Designing a minibinder against PTS sugar transporter subunit IIA

The target was PTS sugar transporter subunit IIA from Desulfovibrionales, and the starting design was a 73-residue minibinder. All structures and binding outcomes described here were computed, and none was measured.

Target sequence: MNLSEYTHKNQIIEELSARTKNEVLAELIKPLTEKYSFLNQKEVYDVLLTRENLGTTGIGDGVAIPHGKLEHLDQVLLVTARSSSGVDFAALDHKLVHIFFLVLAPEKSAGKHLKILAFISRMLQNQAFRDAYMRARDRDELWNLINKT

Starting design: NELKELIKKMKKNPELVKMLVAIGAADEDDDGVTLEDLIRFAVRMNIEPEEFSISEEELDDLIEKARRRAAAQ

The two are predicted to dock like this:
């Protein structure tokens, strides 16, 4: 699987401004609403927050995979972002979250949606990958890291 | 061992198991995502079947793809 099929350099946030869980969800959406005029910030935010309220997507080891389904998509969209200081995202292991992968998928793509999430989850379990992600100096290095997987 | 424990948890949710098996068996693309990856993710995130519900039409399509893949072996 090649994650670069679902994202672009402009969908990489090399350093989040957000300091809270809700702020992160809102900030992760901005690259998408700037690129895709049909996306509505509040609609996407409400989808993500509703999913988070079912149970945190902070899966442990400093990573979170916020995700949701949206009716008006015809493809999967992916945003990745870093917080050097970390955010309290109510992660399962009670640690701060530094690495975020947002996944938005079409309503009728449950198989592909799950496969992408499972792939990202496996990739983020690799400590060498997490360390390389945190060492990346800029957006280009983050892009190259994602494109190698 | 670890996978066996995950499967035991999943057996309590047969609808989710059916969905994950169909997705894992149906894929003709070599995307490198295994049934094990799907199970590990589903358990780790405490996924409910409703969250990733497949339409009846989509499930039928996945089952047909899985049958074609098995017949091609």
């Amino acid at each position: 699987m090649n994650l670069s099929e679902y994202t672009h350099k402009n969908q990489i946030i090399e350093e989040l401004s957000a300091r809270t869980k809700n702020e992160v969800l809102a900030e992760l959406i901005k690259p998408l609403t700037e690129k895709y005029s049909f996306l509505n910030q509040k609609e996407v935010y409400d989808v993500l927050l509703t999913r988070e309220n079912l149970g945190t997507t902070g899966i442990g080891d400093g990573v979170a995979i916020p995700h949701g389904k949206l009716e008006h998509l015809d493809q999967v969209l992916l945003v990745t972002a870093r917080s050097s200081s970390g955010v309290d995202f109510a992660a399962l292991d009670h640690k701060l979250v530094h690495i975020f992968f947002l996944v938005l998928a079409p309503e009728k793509s449950a198989g592909k949606h799950l496969k992408i999430l499972a792939f990202i989850s496996r990739m983020l379990q690799n400590q060498a990958f997490r360390d390389a992600y945190m060492r990346a100096r800029d957006r280009d290095e983050l892009w190259n890291l994602i494109n190698k997987t | 061992n670890e996978l066996k424990e995950l499967i035991k948890k999943m057996k309590k949710n047969p609808e989710l198991v059916k969905m994950l098996v169909a997705i894992g068996a149906a894929d003709e693309d070599d995307d490198g995502v295994t049934l094990e990856d799907l199970i590990r993710f589903a358990v780790r995130m405490n996924i409910e079947p409703e969250e990733f519900s497949i339409s009846e039409e989509e499930l039928d399509d996945l089952i047909e793809k899985a049958r074609r893949r098995a017949a091609a072996q």

The starting design lay against the target helix running from K112 to R122. Binder M19, L38, F41 and F52 gathered around target L114, while binder I23 and V33 packed near target K115. Binder D27 and D31 formed salt bridges with target K115, D37 with target R122, and E51 with target R51. Each candidate added binder mutations to the working design, the best so far, and was compared with it.

1. The first candidate changed R to N at position 44, F to W at position 52 and E to H at position 58. R44 had touched target I59 and Q125 and paired with D61, F52 had packed against target H113, L114 and L117, and E58 had hydrogen-bonded to the target's A110 backbone. Predicted affinity was lower, and the starting design stayed. W52 added target H67, but N44 and H58 made only glancing contacts, so lost polar interactions may have outweighed the larger ring.

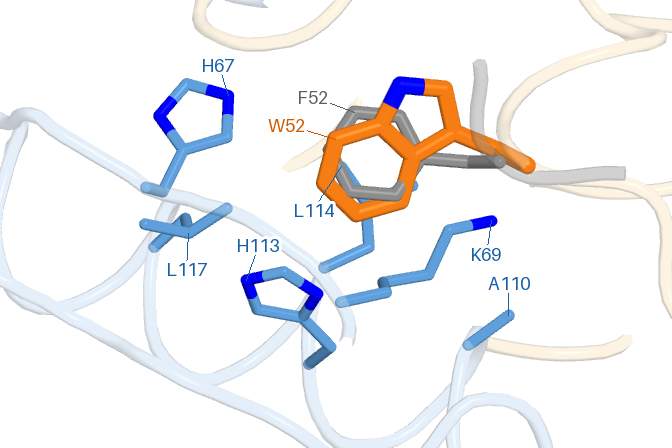
F to W at position 52 near target H67, H113, L114 and L117, with the old side chain gray, the new one orange and target residues blue. Each close-up shows one of several predicted models, with close polar atoms joined by dashes; the description keeps to bonds found in a majority of the models.

2. Next came F to V at position 52 and S to G at position 53, in a binder loop. F52 had rested on target H113, L114 and L117, and S53 had grazed target A110. The pair came out ahead in the prediction and was carried forward. V52 made a backbone hydrogen bond to target K69, binder E51 gained one to target H113, and binder E58 packed on target A110. A smaller side chain beside a flexible glycine may have let the loop settle closer.

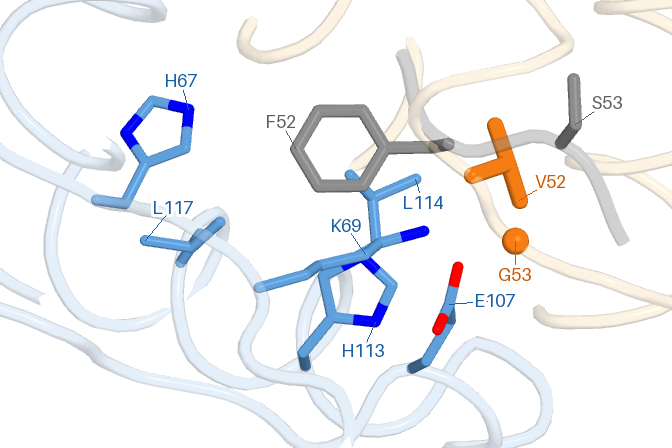
F to V at position 52 and S to G at position 53, near target H67, K69, H113 and L114.

3. In the binder's third helix, L became V at position 38 and F became W at position 41. L38 had contacted target L114 and K115, and F41 had covered target L114, L117, A118 and S121. Predicted binding was much weaker, and the candidate was dropped. No reliable bound arrangement emerged. Shortening one central side chain while enlarging its neighbor plausibly spoiled the fit.

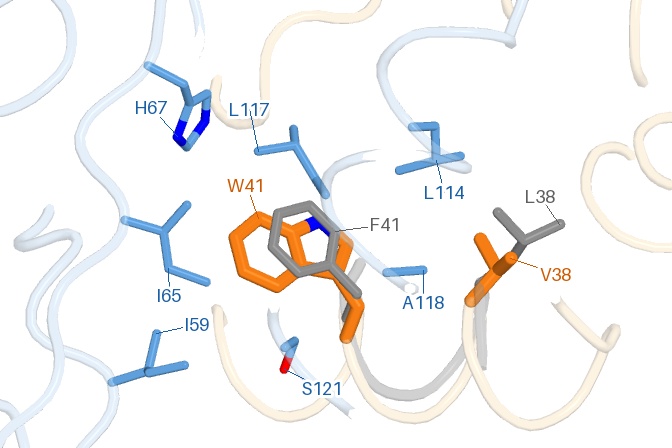
L to V at position 38 and F to W at position 41, near target L114, L117, A118 and S121.

4. This candidate changed D to S at position 27, D to N at position 31 and D to Y at position 37. The first two aspartates had paired with target K115, and the third with target R122. The set was computed to be strongly unfavorable and was discarded. The binder could not be placed with confidence, perhaps because three negative charges facing a basic surface had disappeared together.

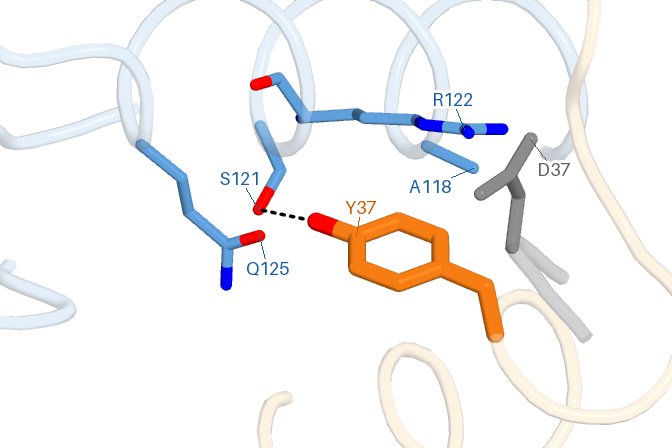
D to Y at position 37, near target A118, S121, R122 and Q125.

5. L was changed to G at position 20, in the second helix, and I to V at position 54, in a loop. L20 had only brushed target L114, while I54 had packed against target A110. Predicted affinity was far lower, so neither was kept. The binding geometry became uncertain. Glycine supports helices poorly and leaves a gap where leucine stood, so the binder's own fold may have suffered.

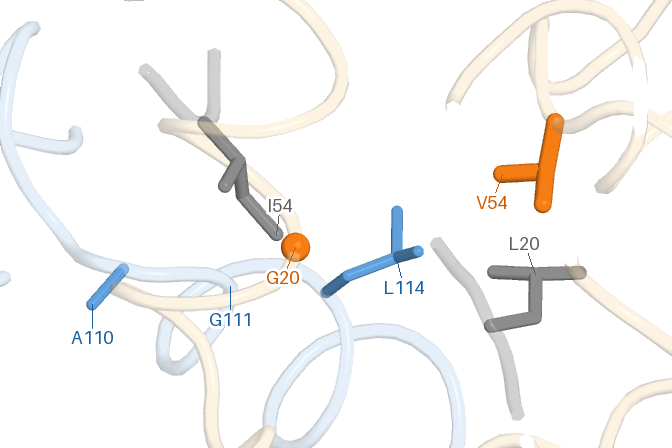
L to G at position 20 and I to V at position 54, overlaid on the earlier design's pose near target A110, G111 and L114.

6. The mutations here were F to A at position 41 and E to R at position 58. F41 had spanned four residues of the target helix, and E58 had lain against target A110. The candidate came out far behind in the prediction and was set aside. A41 reached only target A118, R58 found no stable partner, and binder M45 shifted from target T57 and I59 to L117. Losing the ring probably left a hollow in the interface, though the charge reversal may also have mattered.

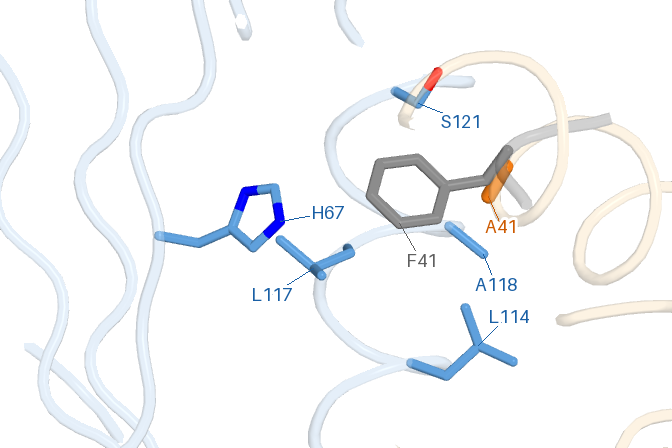
F to A at position 41, near target L114, L117, A118 and S121.

7. Two leucines were replaced, L to F at position 20 and L to F at position 38. L20 had skimmed target L114, and L38 had packed against target L114 and K115. Predicted binding was much weaker, leaving the working design unchanged. F38 added target A118 and other contacts appeared, but binder M45 lost its backbone hydrogen bond to target R51, and binder E51 lost those to target K69 and H113. The added bulk may have displaced the neighboring loop.

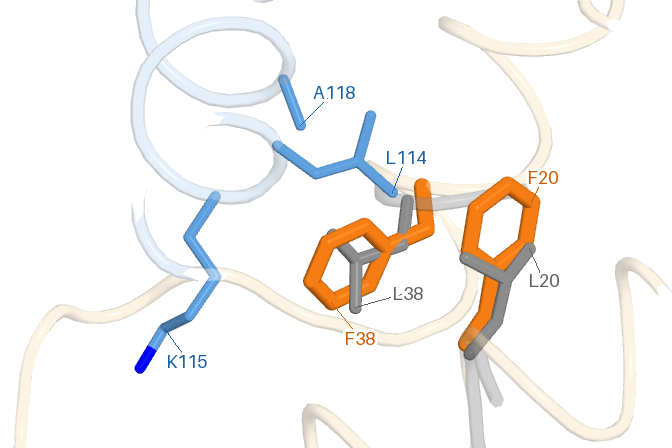
L to F at positions 20 and 38, near target L114, K115 and A118.

8. This candidate combined V to I at position 33 with R to F at position 44. V33 had nestled against target K115 and F119, and R44 against target I59. The combination was computed to be highly unfavorable and went no further. With no dependable model of the complex, the cause remained unclear. Crowding at position 33 and loss of a flexible, charged side chain at position 44 were both possible.

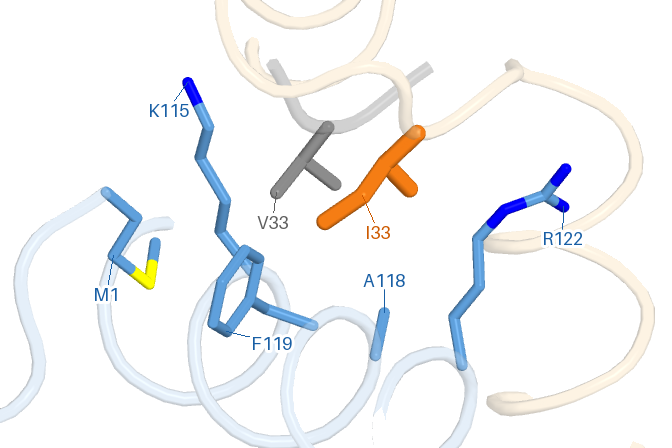
V to I at position 33, near target K115, A118, F119 and R122.

9. G became A at position 24, in the second helix, and E became S at position 48, in a loop. Neither original residue had touched the target consistently. Predicted affinity was higher, and both mutations joined the working design. The new residues also stayed clear of the target, and binder E51 lost a backbone hydrogen bond to target K69, so contacts did not explain the gain. Alanine may have steadied the helix.

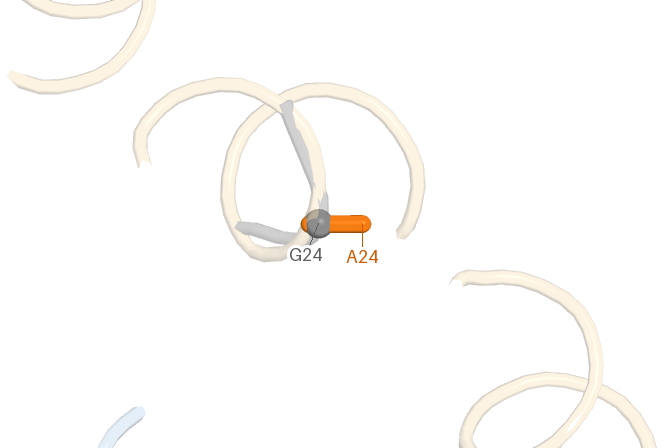
G to A at position 24, with no target residue close enough to be drawn.

10. Two acidic side chains were lengthened, D to E at position 27 and D to E at position 37. They had formed salt bridges with target K115 and R122, respectively. Predicted binding was weaker, and the aspartates were retained. Both bridges survived and binder I47 gained packing on target L114, but binder D31 lost its hold on target M1 and binder E58 lost its hydrogen bond to target A110. The extra length may have shifted how the binder sat.

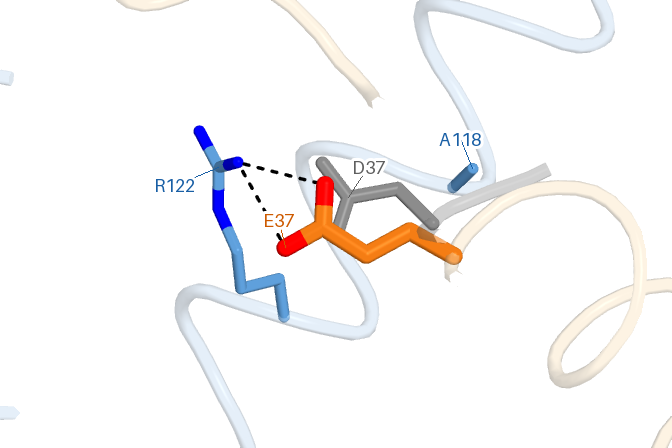
D to E at position 37, near target A118 and R122.

11. The next candidate carried D to E at position 27, L to P at position 38 and F to G at position 41. D27 had paired with target K115, while L38 and F41 had packed around target L114. It fell far behind in the prediction and was rejected. No convincing complex was obtained. Proline and glycine both tend to disrupt helices, and here they also removed central hydrophobic side chains.

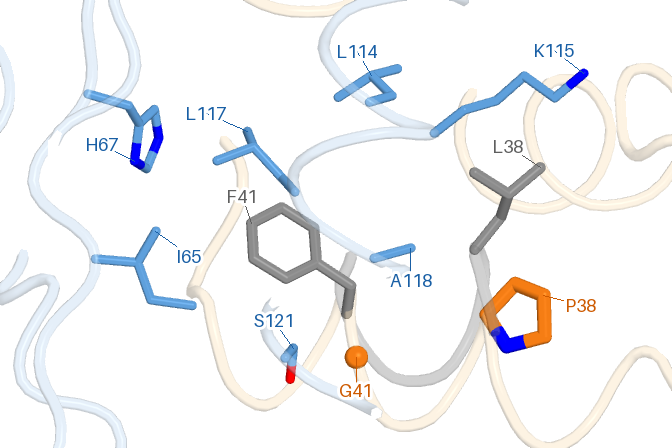
L to P at position 38 and F to G at position 41, near target L114, K115, L117 and A118.

12. D was changed to S at position 31 and E to A at position 58. D31 had contacted target M1 and paired with target K115, while E58 had packed on and hydrogen-bonded to target A110. Predicted affinity was about the same, so the working design stood. S31 kept the M1 contacts without the salt bridge, A58 lost touch with the target, and binder E51 regained its backbone bond to target K69. These two acids appeared dispensable, unless the regained bond masked their loss.

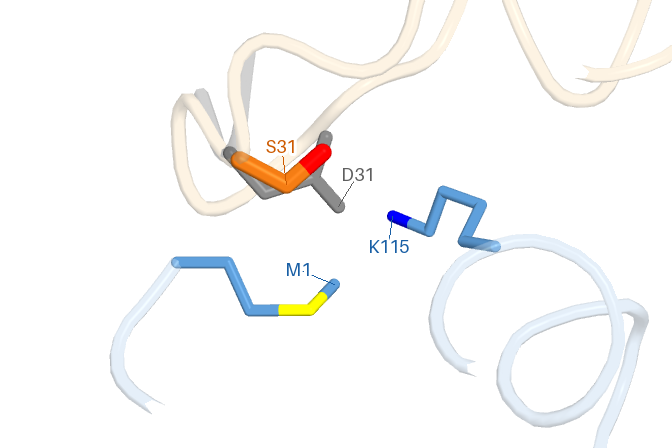
D to S at position 31, near target M1 and K115.

13. This candidate changed K to A at position 11, A to Y at position 25 and I to V at position 54. Only I54 had a steady target contact, with A110. The set was computed to be roughly neutral and was not adopted. V54 still packed on target A110, and the other two stayed off the interface. Valine's apparent tolerance here pointed to the glycine as the likelier problem in candidate 5.

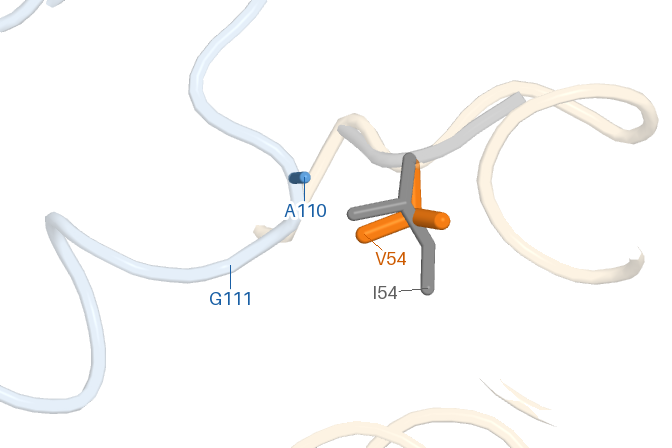
I to V at position 54, near target A110 and G111.

14. The mutations were M to L at position 10, I to M at position 47 and I to V at position 54. M10 had no lasting target contact, I47 had lightly touched target R51, H67 and L114, and I54 had packed on target A110. Predicted binding was stronger, and all three were carried forward. M47 packed against target L114, V54 only skimmed target A110 and G111, and L10 remained off the interface. Methionine's longer, flexible chain may have reached the hydrophobic patch better, although its effect was not isolated.

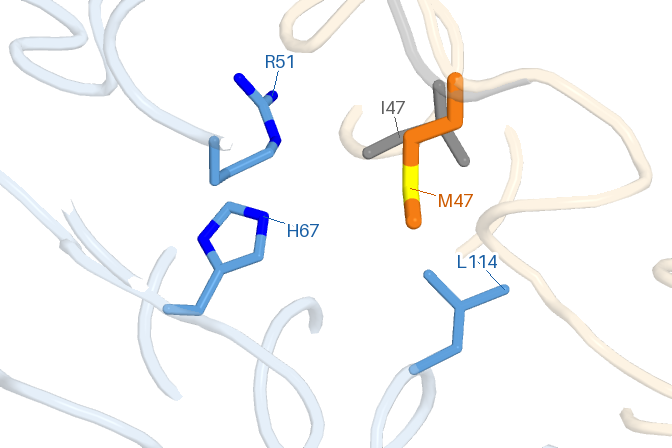
I to M at position 47, near target R51, H67 and L114.

15. Two loop residues changed, G to Q at position 32 and E to S at position 50. The G32 backbone had hydrogen-bonded to target R122, and E50 had no regular partner on the target. The candidate came out behind in the prediction and was not kept. Q32 preserved the bond and S50 grazed target K69, but binder D31 lost its backbone bond to target M1. The loop may have relied on a conformation that glycine adopts more easily.

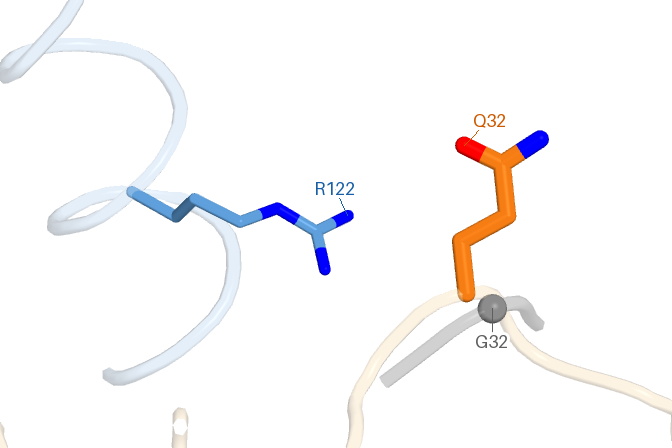
G to Q at position 32, near target R122.

16. N became S at position 1, and S became T at position 55. Neither had made steady contact with the target. Predicted affinity was essentially unchanged, and the working design was retained. The replacements also formed no stable contacts, consistent with mild substitutions outside the interface.

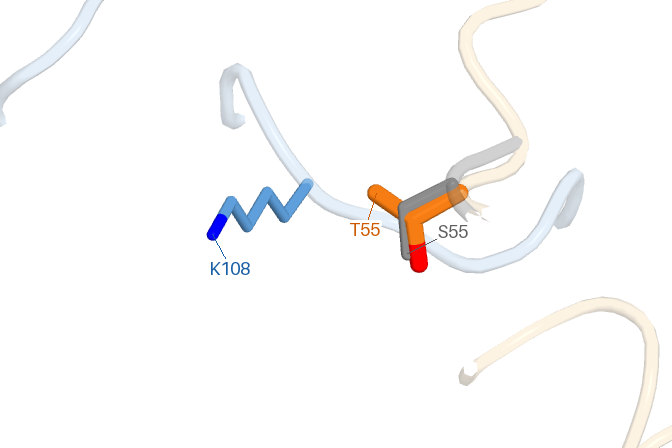
S to T at position 55, near target K108.

Candidate 14 was the best design overall, with a confidently modelled interface and predicted binding far stronger than at the start. It combined the mutations from candidates 2, 9 and 14.

Final design: NELKELIKKLKKNPELVKMLVAIAAADEDDDGVTLEDLIRFAVRMNMSPEEVGVSEEELDDLIEKARRRAAAQ

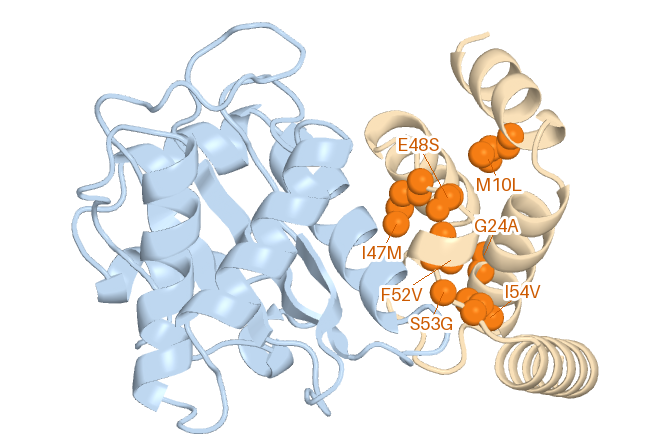
The whole final complex, with the target pale blue, the binder pale orange and side chains that differ from the start as orange spheres.

For this target, the predictions favored a closely fitted hydrophobic patch over target L114, L117 and A118. Binder L38 and F41 formed its center, joined by M47 and V52, with I23 and V33 alongside at target K115 and binder R44 and M45 against target I59. Around that patch they favored short acidic side chains, with binder D37 facing target R122, aspartates in the loop near target K112 and K115, and binder E51 paired with target R51. Glycine appeared to suit binder loop positions 32 and 53, and alanine helical position 24.

The predictions argued against resizing binder positions 20, 38 and 41, putting glycine or proline into the helices, replacing binder R44, and lengthening or neutralizing several interface aspartates at once. Because mutations were always tested in groups, these preferences for individual positions remain inferences.